Designing an antibody against ribosomal protein S13

The target, ribosomal protein S13 from Endopterygota: MKAMGLAPDLPEDLYYLIKKAVAMRKHLERNRKDKDSKFRLMLVESRIHRLTRYYKTKSVLPPNWKYESSTASALVA

The starting antibody Fv, with its heavy chain (HC) and light chain (LC) each numbered sequentially: VH: EVKLDETGGGLVQPGRPMKLSCVASGFDFTIYTMNWVRQSPEKGLEWVAQITHILFGYETYYSDSVKGRFTISRDDSKSSVYLQMNNLRVEDMGIYYCTGSNFGREYWGQGTSVTVSS VL: DVVMTQTPLSLPVSLGDQASISCRSSQSVLAANGTNYLRWYLQKPGQSPKVLIYKASNRASGVPDRFSGSGSGTDFTLKISRVEAEDLGVYFCSQGLYYPITFGGGTKLEIK

Predicted structure:
Amino acid sequence: MKAMGLAPDLPEDLYYLIKKAVAMRKHLERNRKDKDSKFRLMLVESRIHRLTRYYKTKSVLPPNWKYESSTASALVA
Amino acid sequence: EVKLDETGGGLVQPGRPMKLSCVASGFDFTIYTMNWVRQSPEKGLEWVAQITHILFGYETYYSDSVKGRFTISRDDSKSSVYLQMNNLRVEDMGIYYCTGSNFGREYWGQGTSVTVSS
Amino acid sequence: DVVMTQTPLSLPVSLGDQASISCRSSQSVLAANGTNYLRWYLQKPGQSPKVLIYKASNRASGVPDRFSGSGSGTDFTLKISRVEAEDLGVYFCSQGLYYPITFGGGTKLEIK
């Protein structure tokens, strides 16, 4: 017996934050000295981590789910 | 406009393999969990296999009736999901649908027919 | 496996009538997070199934508001407030909480 839906839904707000972070990381690969974008990326990633904890508390995300920027970079920004 | 296009079905003898393909368009395939579901007059709708997406680790799950014989896989660069079916049996015949879900959305293809006949 | 039992098997109606279809699961499909992993589908003749309702009560995009889903746990109902000709076909419920994912046997909605 194993609990699983036809898909666990990735929350849409979390998904869009992840896409934003990926786009900012791609920008920073070309513009390594852009300190403003580095700071904004830190803020976006902080929101991703907080929202992840919230959704884990609500059992919306699996407890072992993690945001990893390397894995997320495969997403189209 | 969302489309899921299944191909690869047809007539096959028992014991032989067949590979189904499903090509997606019109949505971000990389974050959709994909399933194969089959339909026959005798058994109705029957879930076959599932593969999760990149953010959930590409985990695979199978119904007991196909475990060890079928393999689900995906290629995100081609927006495609596959079902490799080995050692086909008469009870495997039916219409095979490719389905995808996320964000409260669910898409189904038109289906591809699999006939297993000696 | 979670068995999904639909009643009735066939439901003749006149256009404009209300229709009500029942789905009962052998185990609760209410998850710890408060979500019922119950879907309703319509399969029109010659077509693949299309989702109408997800999470027991949420209408899928593009589904008219004459369709409503209700229930929790093991007992679920799909209602169509005013049946139209385009609503004819076979309705399926499905649970997605436990593997294997399972479907009901279907309810054929037909005129007269």

All structures and binding effects described here are computed predictions, and none has been measured.

1. Would HC F103L + LC N33R hurt how the starting design, our first parent, sticks to the target? Yes, it is predicted to hurt badly. In the parent, HC F103 rests against target E12 and Y15, while LC N33 hydrogen-bonds to the backbone of target S59. The variant has no reliable modelled placement. Losing the aromatic ring or swapping a compact amide for long, charged arginine could each be responsible, so neither replacement is kept.

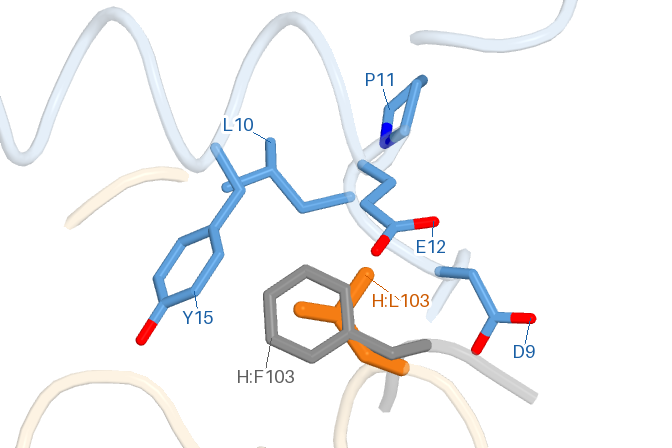
HC F103L beside target E12 and Y15, with the old side chain gray, the new one orange and target residues blue. Throughout, dashed lines are the polar contacts of just the one model drawn; a bond that most other predictions lack is treated as absent in the text.

2. How does HC F56I + HC F103R fare against the parent? It fares far worse in the prediction, which cannot settle on a bound arrangement. HC F56, in CDR-H2, normally nestles among target P8, L10, L61, P62 and W65. A broad ring suits such a hydrophobic patch, and isoleucine may cover it poorly. Arginine also takes away the ring at HC 103, so the blame cannot be divided.

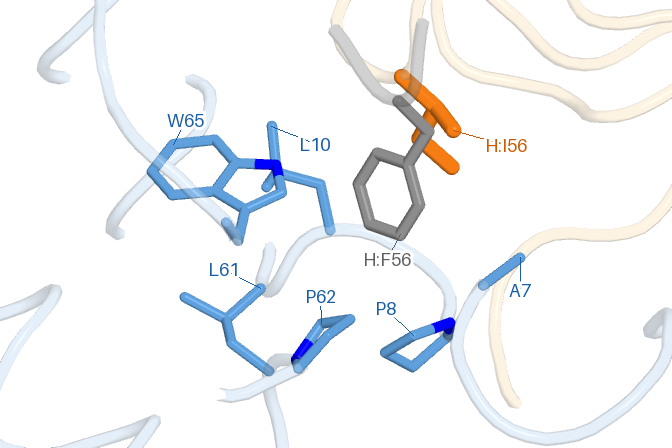
HC F56I among target P8, L10, L61, P62 and W65.

3. Any binding penalty from HC F56L + LC L97I? Yes, a large predicted penalty, with no dependable complex. LC L97 hydrogen-bonds to target M4 backbone to backbone, which isoleucine could in principle also do. That makes the missing HC F56 ring the likelier cause, and suggests that hydrophobicity alone is not enough there.

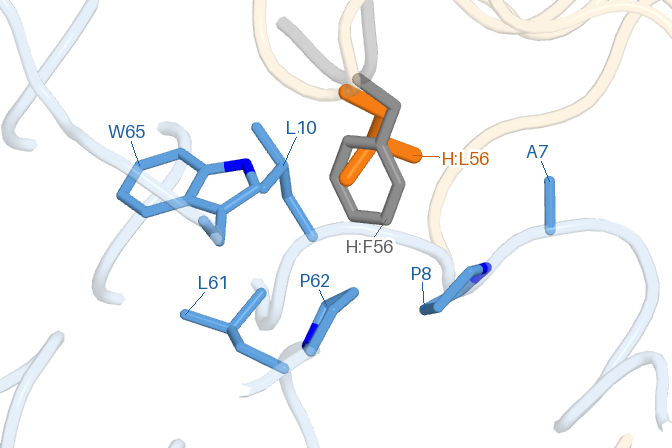
HC F56L with target P8, L10, L61, P62 and W65 around it.

4. Would HC D28E + LC Y99S weaken binding? No, it should help, according to the prediction. Glutamate at HC 28, in CDR-H1, keeps aspartate's hydrogen bond to target Y15, and its longer chain also lies against that residue. LC Y99 leaned on target K2 and M4, whereas serine only brushes that stretch. HC F103 also picks up contact with target L10. Glutamate's extra reach may explain the gain, though it is not tested alone. This variant becomes the parent.

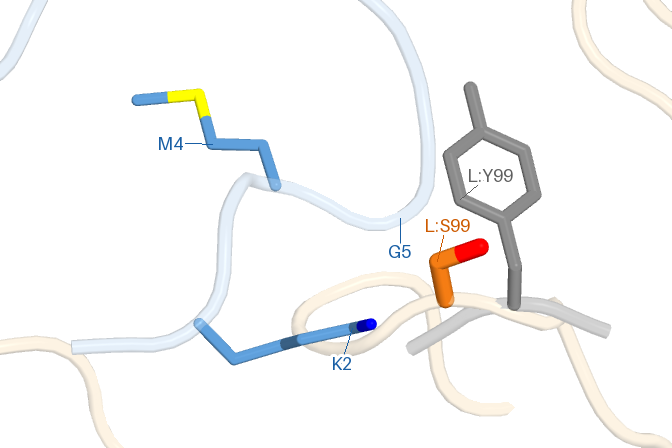
LC Y99S near target K2, M4 and G5.

5. How does HC N102Q + LC I101R compare with this parent? It is predicted to fare better. Glutamine at HC 102, in CDR-H3, preserves the hydrogen bond to the backbone of target L10 and adds close contact with target D9 and L10. Arginine at LC 101 gives up most of isoleucine's contact with target L6. A longer side chain with the same amide tip plausibly outweighs that loss. Both replacements are carried forward.

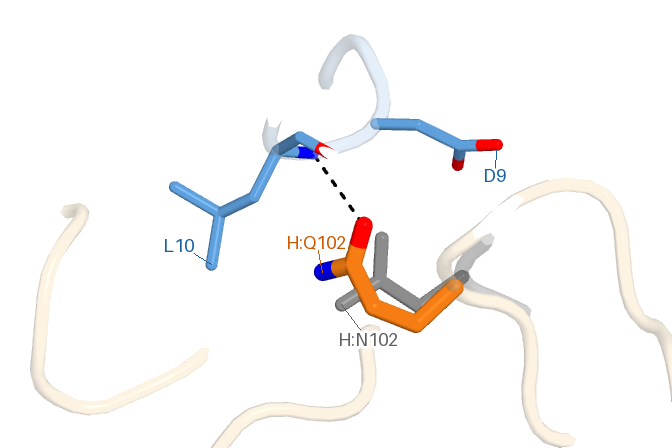
HC N102Q alongside target D9 and L10.

6. Is there a binding penalty from HC I31F + LC R101Y? Yes, a penalty is predicted. Phenylalanine at HC 31 meets target Y15 and L75 just as isoleucine did, and tyrosine at LC 101 restores contact with target L6. Despite small gains elsewhere, HC E28 no longer lies against target Y15, and HC L55 and F56 lose target L10 and P62, respectively. The rings may nudge their neighbours out of place. The parent stays.

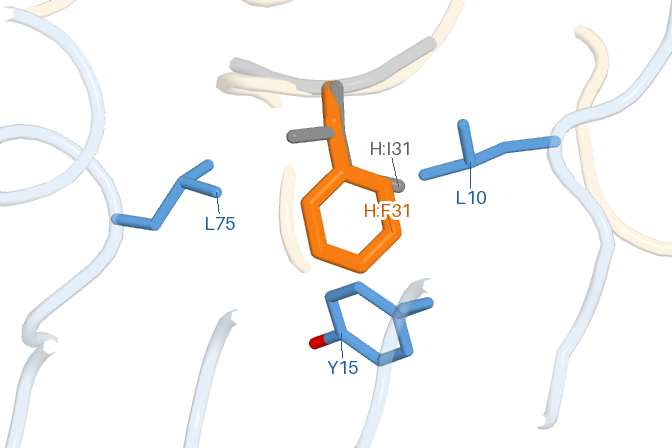
HC I31F near target L10, Y15 and L75.

7. Would HC L55Y + HC R105Y hurt the hold on the target? Yes, the prediction is far worse and gives no trustworthy placement. HC L55 fits against target L10, A72 and L75 while its backbone hydrogen-bonds to target W65. HC R105 only grazes target E12. Tyrosine may be too bulky for leucine's niche, although losing a positive charge near a glutamate could matter too.

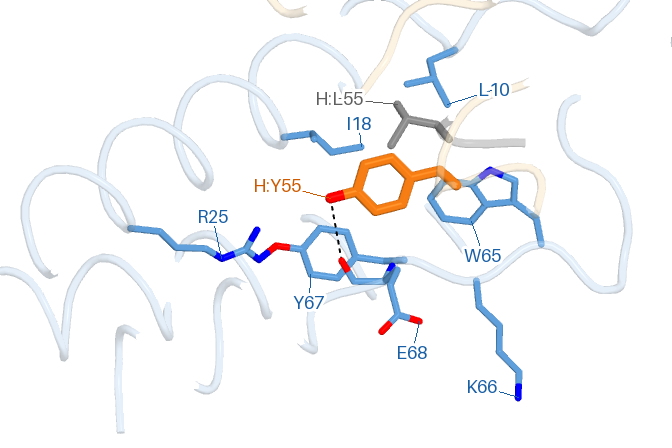
HC L55Y with target L10, I18 and W65 among the surrounding residues.

8. How does HC I31Y + HC N35G fare beside the parent? It fares worse in the model. Tyrosine at HC 31 keeps the contacts with target Y15 and L75, while glycine at HC 35 loses asparagine's faint touch on target L6. HC L55 shifts from target L75 to I18, and HC Q50 loses its hydrogen bond to the backbone of target A7. As with HC I31F, HC E28 stops resting on target Y15, hinting that a ring at HC 31 crowds it.

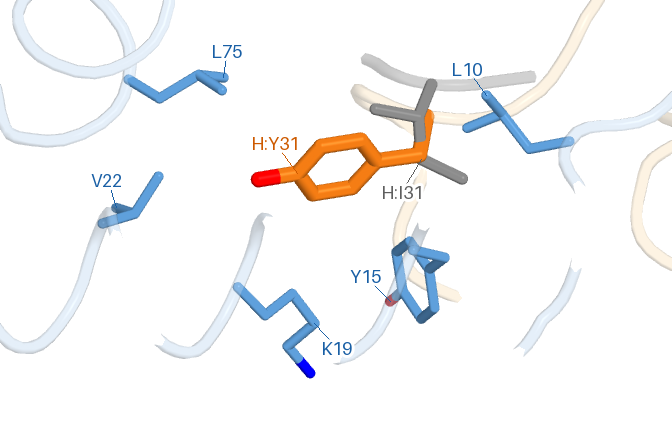
HC I31Y near target Y15, K19 and L75.

9. Any cost to binding from HC E28M + HC Q50L? Yes, a cost is predicted. In this parent, HC E28 hydrogen-bonds to target Y15 and forms a salt bridge with target K19. Methionine still lies against Y15 but makes neither bond. Leucine at HC 50 likewise touches target A7 without glutamine's hydrogen bond to its backbone, and HC H53 loses contact with target L10. Nonpolar contact seems a poor substitute for these polar bonds.

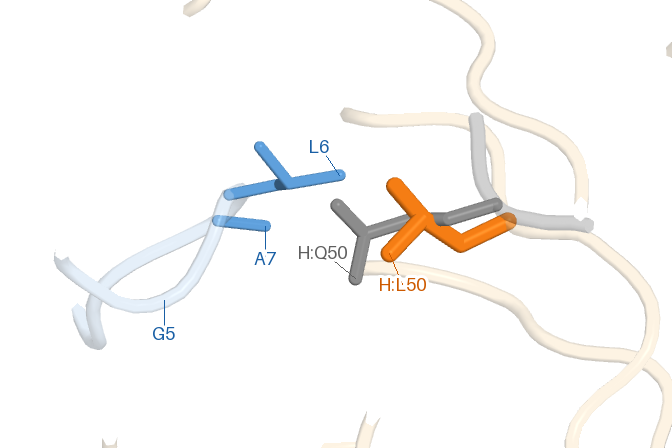
HC Q50L next to target G5, L6 and A7.

10. Would LC A32R + LC L97N hurt binding? No, it is actually expected to help. Neither alanine nor arginine at LC 32 touches the target consistently, and LC 97 merely trades a light touch on target A3 and M4 for one on L6. Elsewhere, HC L55 gains contact with target Y15 and LC N33 with target S59. The replaced residues' own contacts do not explain the improvement, which may be indirect. This variant is the new parent.

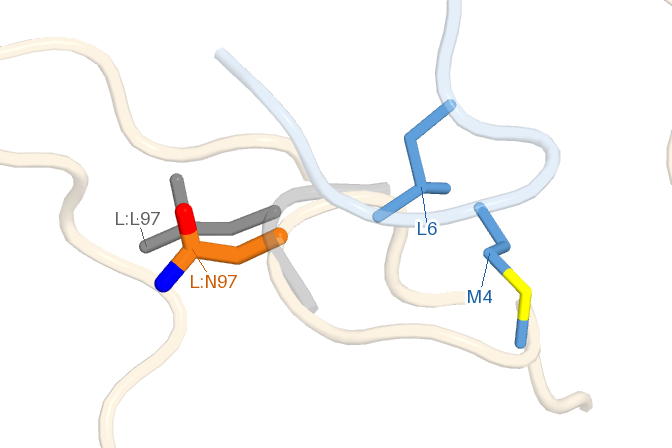
LC L97N near target M4 and L6.

11. How does HC E28I + HC Q50M do against the new parent? It is predicted to do worse. Isoleucine at HC 28 scarcely reaches target Y15 and cannot pair with target K19. Methionine at HC 50 only skims target A7, forfeiting glutamine's hydrogen bonds to the backbone of target G5 and A7. Nearby contacts reshuffle, with gains and losses. Again polar bonds appear to matter, but these positions change together, so their shares are unknown.

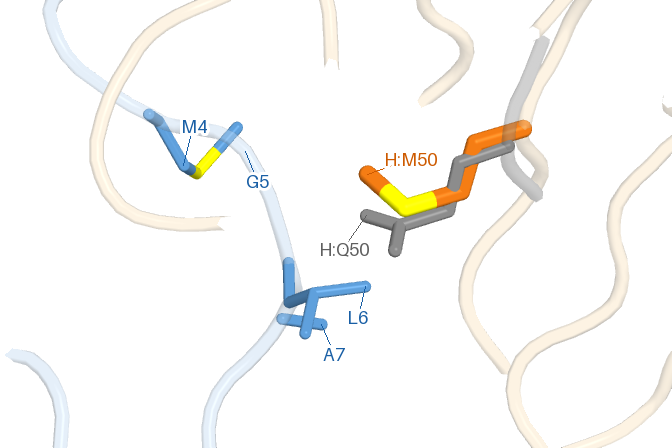
HC Q50M beside target M4, G5, L6 and A7.

12. Any binding penalty from LC G96D + LC Y98H? None is predicted, and no bonus either. Both CDR-L3 positions have only glancing contact with target L6, before and after, which may be why they accept these replacements. HC I54 loses contact with target A74, and LC N33 sits less closely against target S59, at no evident cost. The parent is retained.

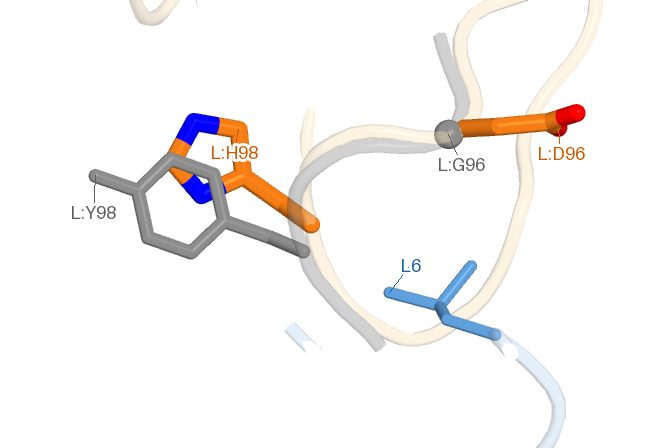
LC G96D + LC Y98H near target L6.

13. Would HC I31D + HC G104P loosen the grip on the target? Yes, severely in the prediction, which finds no convincing complex. Aspartate puts a charge where HC I31 made nonpolar contact with target Y15. HC G104 hydrogen-bonds through its backbone to target D9, and proline both lacks a backbone NH and stiffens the loop. Either replacement could be enough to unseat the binder.

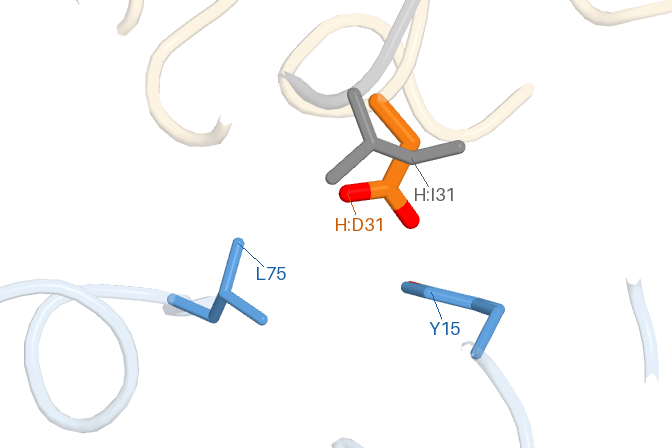
HC I31D laid onto the parent's pose, with target Y15 and L75.

14. How does HC I54L + HC L55N fare against the parent? Far worse, with the modelled binding mode left uncertain. HC I54 contacts target A74, while HC L55 sits against target Y15 and A72 and bonds through its backbone to target W65. Leucine at HC 54 mainly alters shape, but asparagine at HC 55 brings a polar amide into a largely nonpolar niche, making it the stronger suspect.

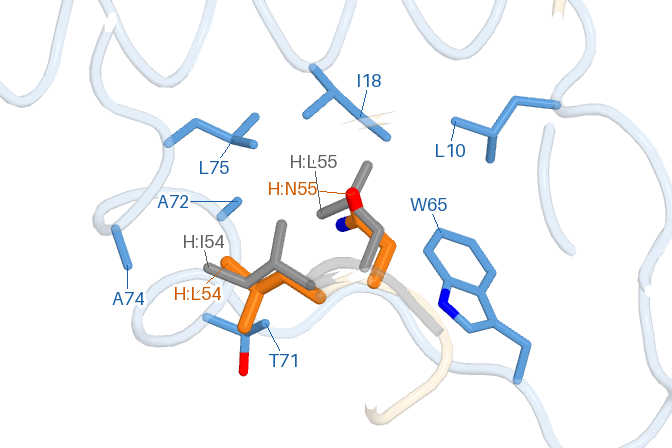
HC I54L + HC L55N laid onto the parent's pose, near target W65, A72, A74 and L75.

15. Does HC Q102L + HC F103Y carry a binding penalty? Yes, a large one is predicted. Leucine at HC 102 loses the hydrogen bond to the backbone of target L10 and most of its contact with target D9 and L10. Tyrosine at HC 103 gains hydrogen bonds to the backbone of target L10, P11 and E12, but leaves target Y15. HC W47 and Q50 also draw back from target G5. The new bonds apparently cannot repay these losses.

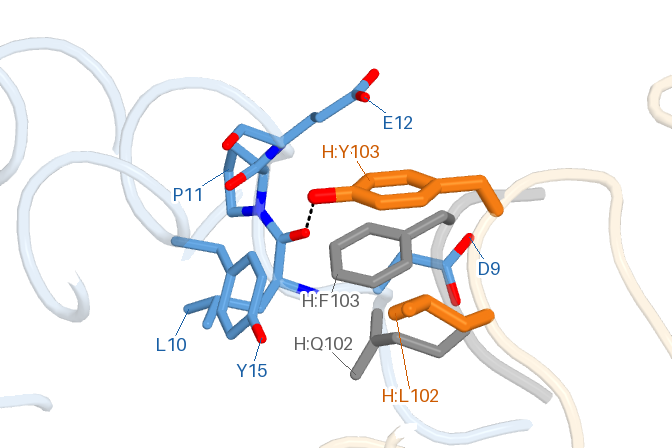
HC Q102L + HC F103Y along target D9, L10, P11, E12 and Y15.

16. Would HC I31E + LC G96K hurt binding? Yes, it is predicted to hurt greatly, and no credible placement emerges. Glutamate replaces HC I31's nonpolar contact with target Y15 by a charge, echoing HC I31D. LC 96, at the fringe of target L6, has accepted aspartate, so suspicion leans toward HC 31, although lysine could cause trouble of its own.

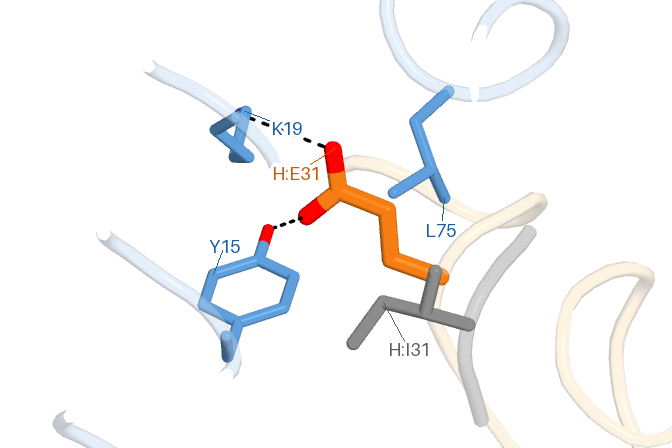
HC I31E near target Y15, K19 and L75.

The best design overall is variant 10, which combines HC D28E + HC N102Q with LC A32R + LC L97N + LC Y99S + LC I101R. It is predicted to bind far better than the start, with moderate confidence in the modelled interface.

Its sequence is: VH: EVKLDETGGGLVQPGRPMKLSCVASGFEFTIYTMNWVRQSPEKGLEWVAQITHILFGYETYYSDSVKGRFTISRDDSKSSVYLQMNNLRVEDMGIYYCTGSQFGREYWGQGTSVTVSS VL: DVVMTQTPLSLPVSLGDQASISCRSSQSVLARNGTNYLRWYLQKPGQSPKVLIYKASNRASGVPDRFSGSGSGTDFTLKISRVEAEDLGVYFCSQGNYSPRTFGGGTKLEIK

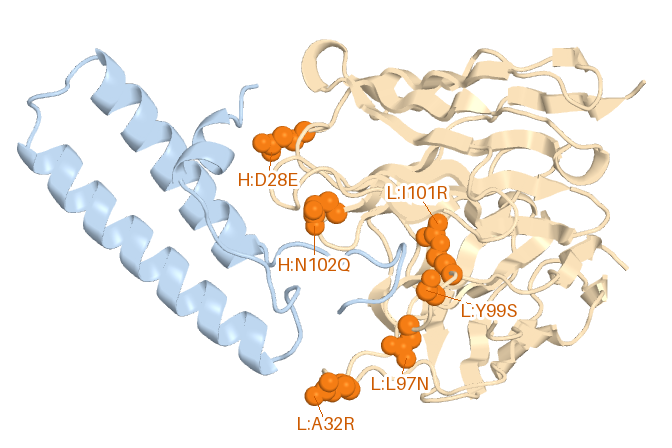
The whole final complex, with the target pale blue, the binder pale orange and side chains that differ from the start as orange spheres.

What does this target want from a binder? The replacements all come in pairs, so preferences at single positions are inferences. The predictions favor an interface carried mainly by the heavy chain, with phenylalanine at HC 56 against target P8, L10, P62 and W65, and another at HC 103 against target L10, E12 and Y15. Medium-sized aliphatic side chains suit HC 31 and HC 55 beside target Y15, and HC 54 beside target A74.

They also favor polar side chains with enough reach: glutamate at HC 28 for target Y15 and K19, and glutamine at HC 50 and HC 102 for the exposed backbone of target G5, A7 and L10. Glycine at HC 104 keeps a backbone bond to target D9. The light chain adds small polar contacts, LC N33 to target S59 and LC S99 to target M4, and its CDR-L3 tolerates more variation.

The predictions argue against replacing either phenylalanine, putting a ring or an acid at HC 31, putting tyrosine or asparagine at HC 55, placing proline at HC 104, or trading the polar groups at HC 28, 50 and 102 for hydrophobic ones.